# Edits to a minibinder against a bacterial isoprenyl transferase

The target is a bacterial isoprenyl transferase.

Target sequence: MPLPQHVAIIMDGNGRWAEQHGLPRVEGHRRGADSVRTITRAARRAGLKKLTLYAFSTQNWGRPAQEVQALMELLRNYLLSERSEILDNNIRLTTVGNTSRLPQFVLEPLNELSTVSADNQGMELCLALSYGSREEMLGAIQELARRVADGDLEANQISEKHMDELLSATEPELLIRTSGEQRLSNFLLWQAAYSELYFTDIMWPDFGEQEFQAALSAFAVRDRRFGLIDTV

Starting binder sequence: MKDLEDVYEVYEENPGDYDKTIEVLDEMAEDYKAAAEAGDELAALKLRYALSIRDYVVEGKENGDENGMEDLVGYMFMYLLDEWHALQ

Computed backbone of the complex, before any changes:
């Protein structure tokens, strides 16, 4: 069965899940961290090369400051508690996004774990933190404009290769979004141009191994073509 | 019925000793549980806040400061207390 090598996930529904259960919104995020643990293990056991999780968007900075701080405390706790699991299973932790905006108490364990796992040869776990695809592409455009202004690049030589190099994240073969919305929400807009898209009504705190296997099975039976017509 | 701020005072007055805080949370939860079973929707919501805080405090008791748990418990208690007051 053909499995995707790189899966990206928009982990939506934490707040709505909490509201449906009459719980504080932060509890949906806490339960969502358990789903991250479950899906990371499932992805590794399935043999994926890379799992990318939309953990904190650029737009999330606009939430109330106390909620942002609570999310950062939960993120710190996650990084500290998962350290041994990541290292013992040869997982390589990476990030995309403007991580310099994260508070120092998150950056310290994040950078430490990224550094000590950098040479691990197993699955890459990529956290998109303070990430926005439009912001990322604007940065790439500004850099290309600078290269043209400096004479290092002619404008008519700008190509997809330049964007691929400057955007750094690899292309996912499968992009999953939970909780019923059918849109990308500023996640990997360039990189996911040819991804299979899988949308489910299941909220992220309820998204477990069976739901993940269903998404992988749906990918395996789809007839993906790179803009070409199928021979059947 | 006790206010969650009264519980927070017990928490602050007993550093490193979560047992008193858990005891007061359990007393408060019983009062709010009775009101919730009688159909008081605000009491049901306040009960879930109390139980959420209790879970953090229990984790603090069980783990001490392992994995930054003491800081997490303290911050989440204050965060949920602030939201509790907004429920009025």
């Amino acid at each position: 069965m053909p499995l995707p090598q790189h899966v990206a996930i928009i982990m939506d529904g934490n707040g709505r899940w909490a509201e449906q259960h009459g719980l504080p919104r932060v509890e949906g995020h806490r339960r969502g961290a358990d789903s991250v643990r479950t899906i990371t293990r499932a992805a590794r056991r399935a043999g994926l090369k890379k799992l990318t999780l939309y953990a904190f968007s650029t737009q999330n900075w606009g939430r109330p400051a106390q909620e942002v701080q609570a999310l950062m405390e939960l993120l710190r706790n996650y990084l500290l508690s998962e350290r041994s699991e990541i290292l013992d299973n040869n997982i390589r932790l990476t990030t995309v996004g403007n991580t310099s905006r994260l508070p120092q108490f998150v950056l310290e364990p994040l950078n430490e774990l990224s550094t000590v796992s950098a040479d691990n040869q197993g699955m890459e776990l990529c956290l998109a933190l303070s990430y926005g695809s439009r912001e990322e592409m604007l940065g790439a455009i500004q850099e290309l404009a600078r290269r043209v202004a400096d004479g290092d690049l002619e404008a008519n030589q700008i190509s997809e290769k330049h964007m691929d190099e400057l955007l750094s994240a690899t292309e996912p073969e499968l992009l999953i979004r939970t909780s019923g919305e059918q849109r990308l929400s500023n996640f990997l807009l360039w990189q996911a141009a040819y991804s299979e898209l899988y949308f489910t009504d299941i909220m992220w705190p309820d998204f477990g191994e069976q739901e993940f296997q269903a998404a992988l099975s749906a990918f395996a039976v789809r007839d993906r073509r790179f803009g070409l017509i199928d021979t059947v | 019925m006790k206010d969650l701020e009264d519980v927070y005072e017990v928490y602050e007055e007993n550093p490193g000793d979560y047992d008193k805080t858990i005891e007061v949370l359990d007393e408060m939860a019983e009062d709010y549980k009775a009101a919730a079973e009688a159909g008081d929707e605000l009491a049901a919501l306040k009960l879930r806040y109390a139980l959420s805080i209790r879970d953090y405090v229990v984790e603090g008791k069980e783990n001490g400061d392992e994995n930054g748990m003491e800081d997490l418990v303290g911050y989440m208690f204050m965060y949920l207390l602030d939201e509790w007051h907004a429920l009025q």

All structures and outcomes described here are computed predictions, untested by experiment.

(1) The starting binder is the reference until a candidate improves on it. The edits L72→S and L80→V alter binder helix 4, where L72 lies against target E73, L74 and N77, and L80 against target P24. The candidate comes out behind in the prediction. It has no reliable placement, perhaps because both shorter side chains offer less nonpolar surface.

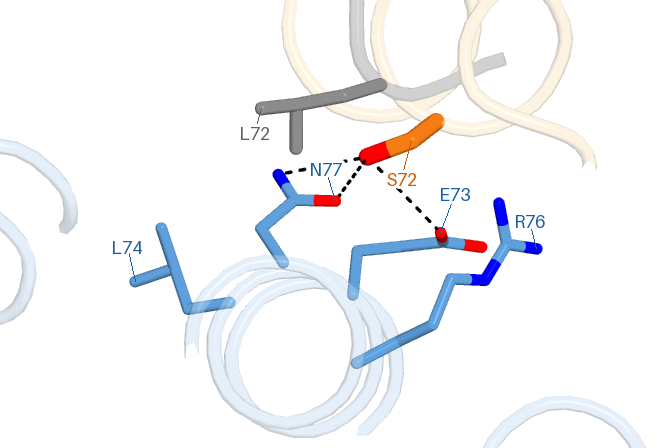
L72→S near target E73, L74, R76 and N77, with the old side chain gray, the new one orange and target residues blue. In every panel, a dashed line is a polar contact in that particular model; the description keeps to bonds found in a majority of the models.

(2) A34→E changes a helix 2 residue without steady target contact, and N67→D a loop residue resting on target L80 and S81. The result is a much poorer predicted binder. Its position is uncertain; a charge beside the target's leucine may be costly, although A34→E could also contribute.

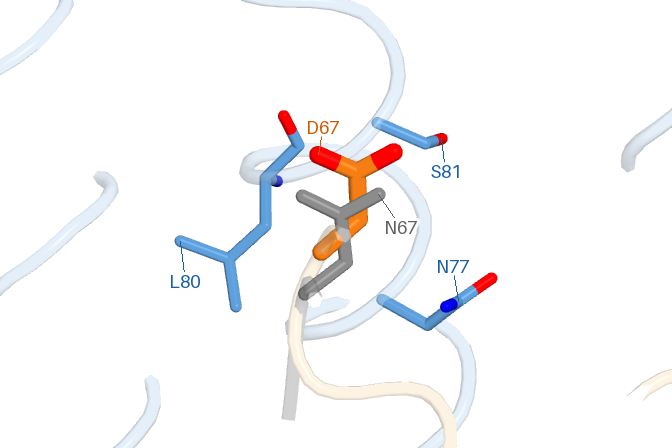
N67→D beside target N77, L80 and S81.

(3) This candidate combines Y56→M, Y75→T and M78→E. In binder helix 3, Y56 hydrogen-bonds to target E27 and touches R30. In helix 4, Y75 bonds to the target's Q66 backbone and meets its Q69, A70 and E73, while binder M78 has no steady partner. The candidate comes out ahead in the prediction and becomes the reference. Binder M56 and T75 keep the packing without those hydrogen bonds, E78 grazes target Q66, and binder R48 gains a bond to the target's G22 backbone. Smaller side chains may let the helices settle better.

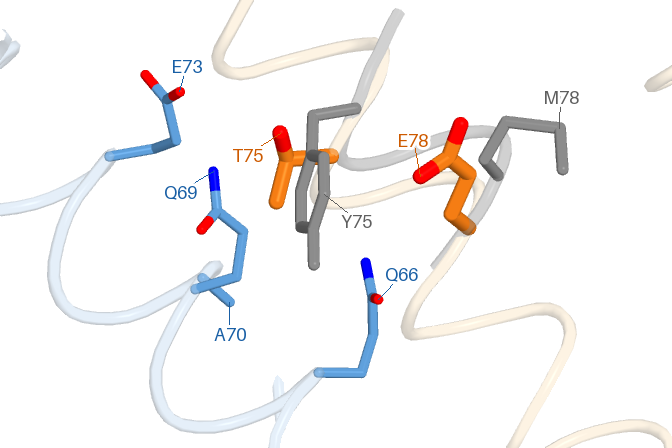
Y75→T and M78→E with target Q66, Q69, A70 and E73.

(4) R48→E replaces the helix 3 arginine lying on target G22 and L23, and D71→F the helix 4 aspartate salt-bridged to target R76. The prediction puts this candidate behind. The binder shifts: F71 meets target Q69, A70 and E73, E48 only brushes target L23, and binder N67 loses its contacts with target N77 and L80. The new packing probably fails to repay the lost polar interactions.

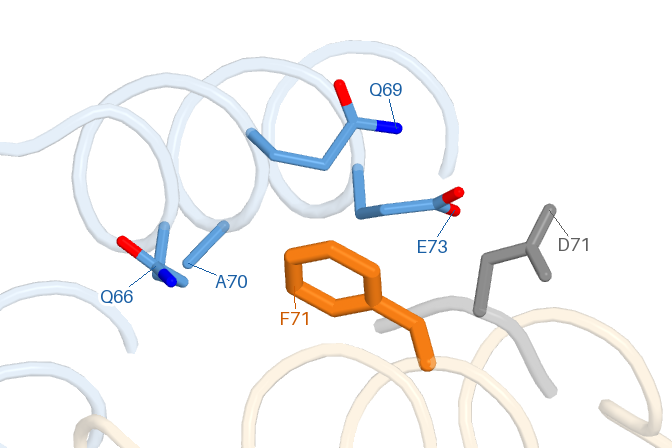
D71→F with target Q66, Q69, A70 and E73, the old binder superposed on the new pose.

(5) E59→W and N67→Y introduce aromatic rings. Binder E59, in helix 3, forms a salt bridge with target R30, while N67 touches target L80 and S81 and makes a backbone hydrogen bond to target N77. The candidate falls far behind in the prediction. No dependable pose emerges, plausibly because a charge pair is lost or the rings crowd the interface.

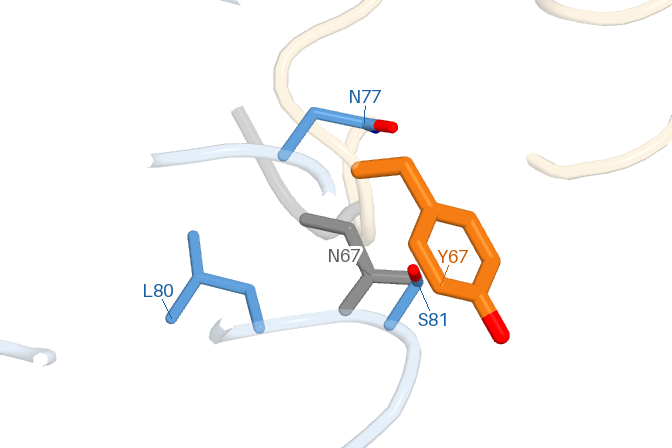
N67→Y superposed on the reference pose, near target N77, L80 and S81.

(6) K20→A affects a helix 2 residue with no stable target contact, and M76→K a helix 4 methionine nestled among target V26, A70 and L74. This is a far poorer predicted binder. It cannot be placed confidently, likely reflecting the cost of burying a charge among nonpolar groups.

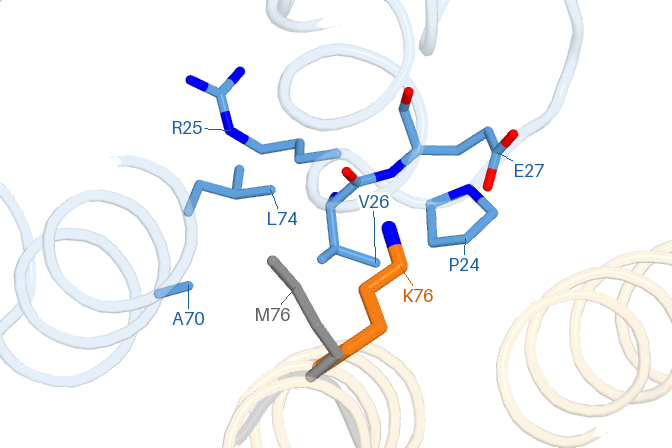
M76→K superposed on the reference pose, with target P24, R25, V26, E27, A70 and L74.

(7) D55→Y changes a helix 3 residue that grazes target R30. It is paired with E83→Q in helix 4, where the glutamate rests on target P24 and R25 and hydrogen-bonds to the latter's backbone. In the prediction the pair comes out far behind. The complex is unresolved; glutamine may accept that bond less well than a carboxylate, or tyrosine may be too bulky.

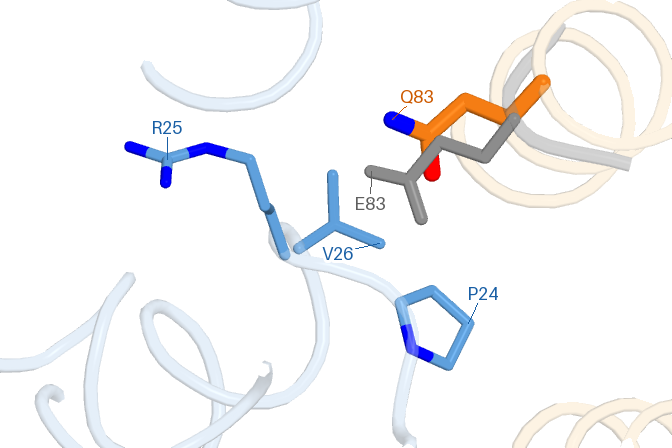
E83→Q beside target P24, R25 and V26.

(8) R48→I, D55→A and D71→S replace, respectively, the residues bonded to the target's G22 backbone, brushing its R30 and paired with its R76. A much poorer predicted binder results. No trustworthy arrangement is found, possibly because polar anchors on both contacting helices vanish together.

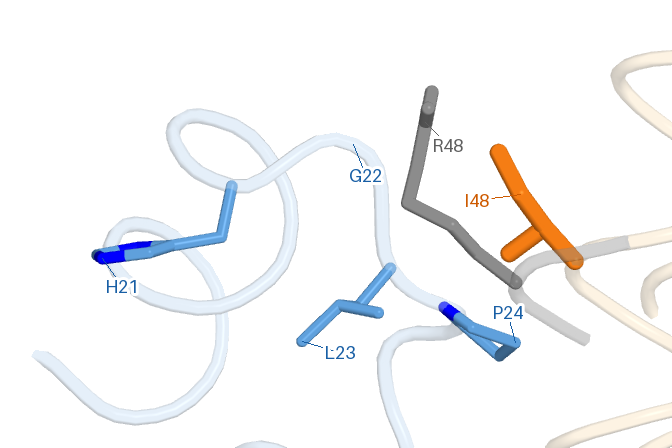
R48→I near target H21, G22, L23 and P24.

(9) R48→E and N67→D recur alongside Y79→S. Binder R48 contacts target G22 and L23, N67 meets target N77, L80 and S81, and Y79 in helix 4 spans target R25, V26, Q66, E67 and A70. The candidate is far behind in the prediction. Without a credible pose, the added negative charges and the lost nonpolar cover remain equally possible causes.

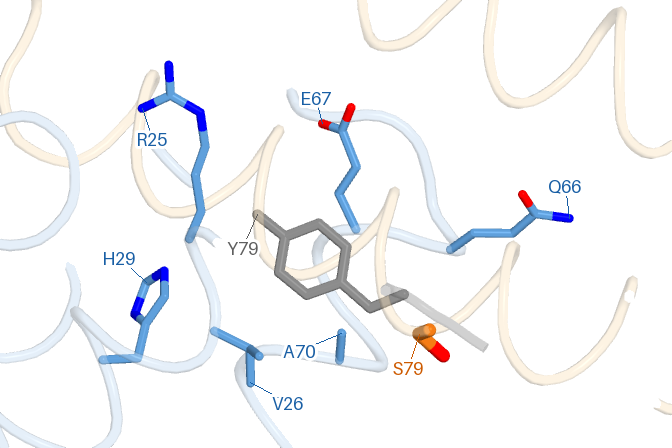
Y79→S among target R25, V26, H29, Q66, E67 and A70.

(10) Y49→F removes a hydroxyl from the helix 3 ring lying on target L23 and P24, and M76→V shortens the side chain facing target V26, A70 and L74. Together they give a far poorer predicted binder. Its contacts are uncertain. Valine, though nonpolar, may not reach far enough, but the missing hydroxyl could also matter.

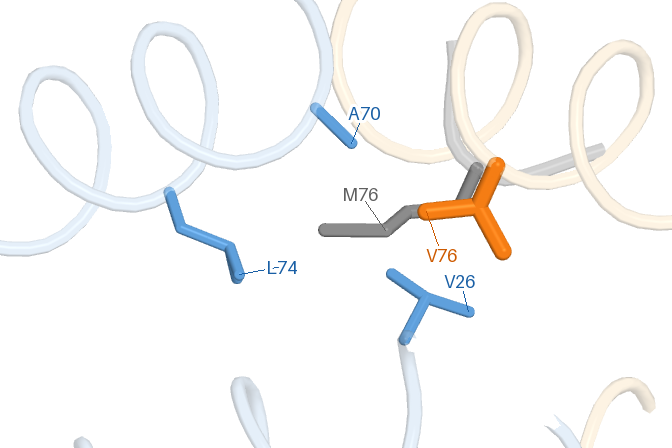
M76→V facing target V26, A70 and L74.

(11) S52→A replaces a helix 3 serine that touches target P24 and hydrogen-bonds to E27, while Y79→V replaces the ring spread around target V26 and Q66. The candidate is a better predicted binder, and both edits enter the reference. Binder A52 stays on target P24, V79 retains target V26 and Q66, and binder E83 gains a bond to the target's V26 backbone. Unlike serine, valine at position 79 sheds bulk while remaining nonpolar, which may allow a closer fit.

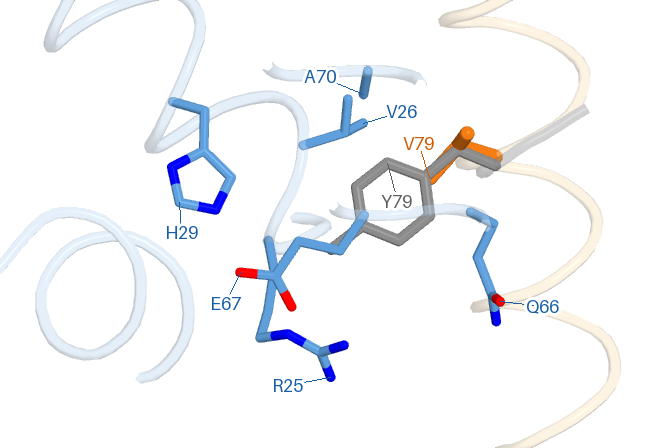
Y79→V among target R25, V26, H29, Q66, E67 and A70.

(12) D82→E and E83→V alter neighbours in helix 4: D82 skims target Q66, and E83 bonds to the backbone of target R25 and V26. The prediction places this candidate far behind. It lacks a reliable pose, most plausibly because a valine side chain cannot accept those hydrogen bonds.

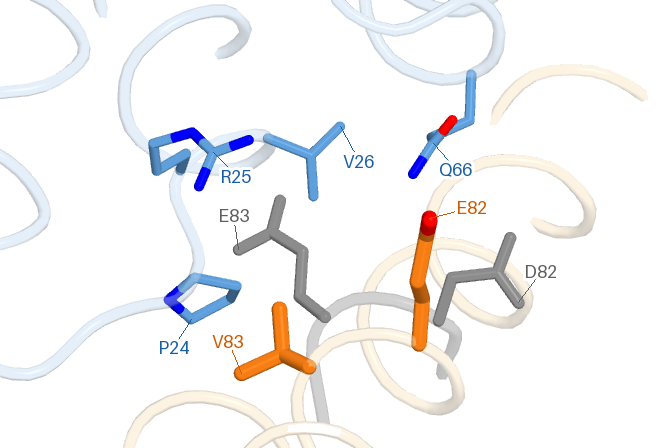
E83→V and D82→E superposed on the reference pose, with target P24, R25, V26 and Q66.

(13) G68→R, M76→E and D82→Q come together. The loop glycine lightly touches target R76 and L80, the methionine sits against target V26, R30 and L74, and the aspartate skims target Q66. The outcome is a much poorer predicted binder. Its placement is unsettled and, as with lysine, a buried charge at position 76 is a likely contributor.

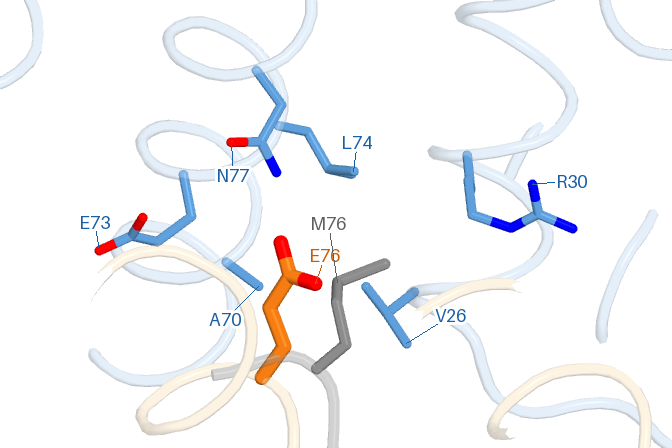
M76→E with target V26, R30, A70, E73, L74 and N77.

(14) A35→L changes a helix 2 residue lacking steady target contact, and M76→F the methionine against target V26, R30 and L74. This candidate comes out far ahead in the prediction and becomes the reference. Binder F76 lies on target V26, E27 and R30, while L35 still has no steady partner. Binder R48 adds a bond to the target's H21 backbone, and L45 and A52 meet target G22 and E27, respectively. The rigid ring probably fills this surface better, though L35 could help within the binder.

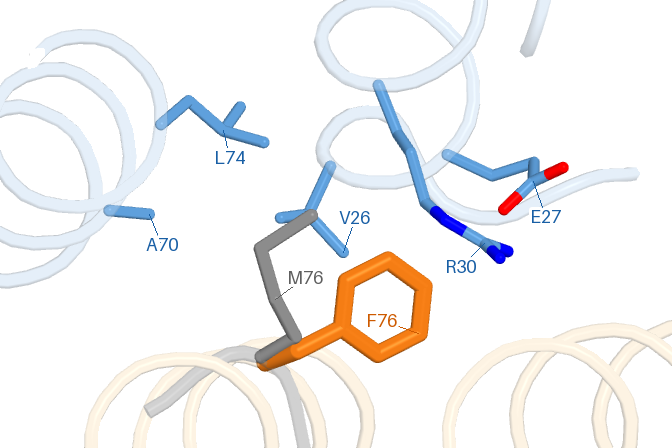
M76→F with target V26, E27, R30, A70 and L74.

(15) L72→K and T75→V edit residues that both hydrogen-bond to target E73, the leucine by a backbone bond. Binder L72 also lies against target L74 and N77, and T75 against target Q69 and A70. The pair ends far behind in the prediction. No convincing complex forms; lysine may suit the nonpolar contact poorly, and valine lacks threonine's hydroxyl.

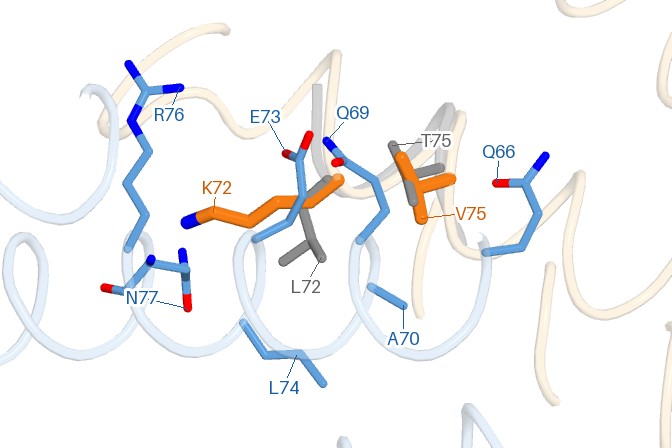
L72→K and T75→V superposed on the reference pose, with target Q66, Q69, A70, E73, L74, R76 and N77.

(16) F76→M and V79→Y restore starting residues where F76 touches target V26, E27 and R30, and V79 touches target V26 and Q66. The candidate is a far poorer predicted binder. Methionine returns to target V26, A70 and L74, and tyrosine adds target E67, but binder A52 leaves target E27 and E83 loses its bond to target V26. This suggests that the central side chains govern how their neighbours sit.

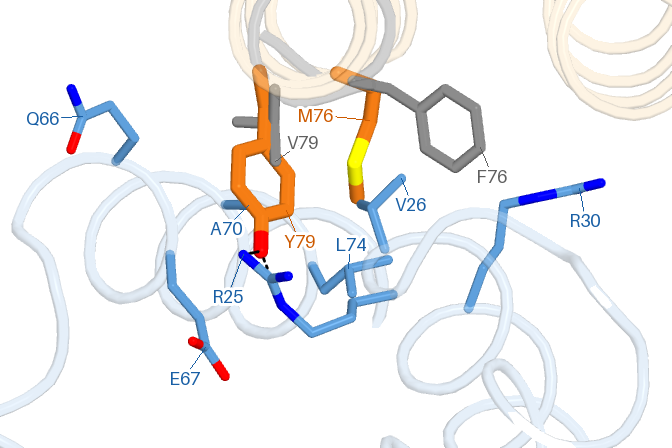
V79→Y and F76→M with target R25, V26, R30, Q66, E67, A70 and L74.

(17) D55→E lengthens the aspartate grazing target R30, and F76→M replaces the ring on target V26, E27 and R30. In the prediction this candidate comes out behind. Binder E55 forms salt bridges with target R30 and R31 but approaches the like-charged E27, while M76 meets target V26, R30 and L74. The bridges apparently do not offset the repulsion or the missing ring.

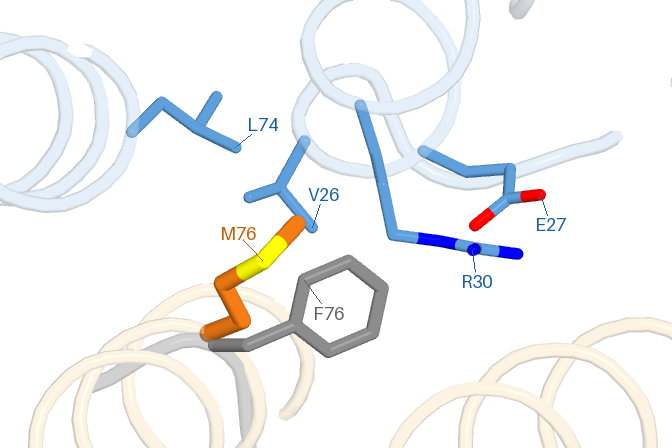
F76→M beside target V26, E27, R30 and L74.

(18) D55→Q and M56→E change residues that respectively brush and rest on target R30, and T75→N changes the threonine bonded to target E73. The prediction leaves the candidate far behind. With no dependable pose, contacts cannot explain this, although glutamate may replace methionine's nonpolar packing poorly.

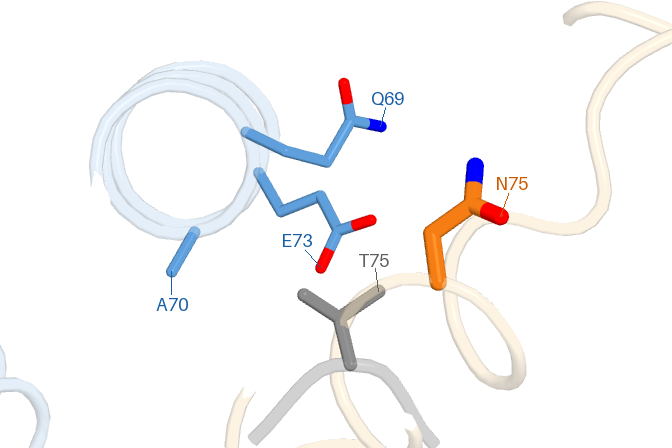
T75→N near target Q69, A70 and E73.

The best design is candidate 14, a far better predicted binder than the start, with a confidently modelled interface. It carries A35→L, S52→A, Y56→M, Y75→T, M76→F, M78→E and Y79→V.

Final binder sequence: MKDLEDVYEVYEENPGDYDKTIEVLDEMAEDYKALAEAGDELAALKLRYALAIRDMVVEGKENGDENGMEDLVGTFFEVLLDEWHALQ

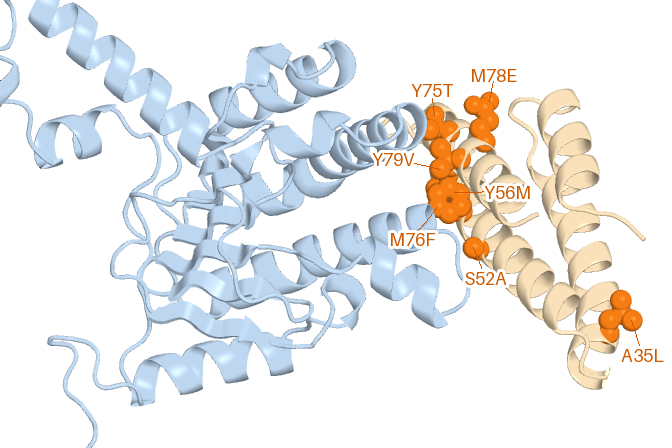
The final complex, with the target pale blue, the binder pale orange and side chains differing from the start as orange spheres.

The predictions favor a nonpolar centre on binder helix 4: phenylalanine at 76 against target V26, E27 and R30, compact valine at 79, and leucine at 72 against target L74. On helix 3 they favor small A52 beside target P24 and M56 on target R30, with Y49 retained over target L23 and P24.

Around this centre, the favored binder keeps polar anchors. Its R48 and E83 bond to the target backbone at H21/G22 and R25/V26, its E59 and D71 pair with target R30 and R76, and its N67 and T75 bond to target N77 and E73. The predictions disfavor candidates that replace these anchors, put a charge or a short side chain at 76, make 72 polar, or restore tyrosine at 79. Because every candidate combines edits, each preference for a single position remains an inference.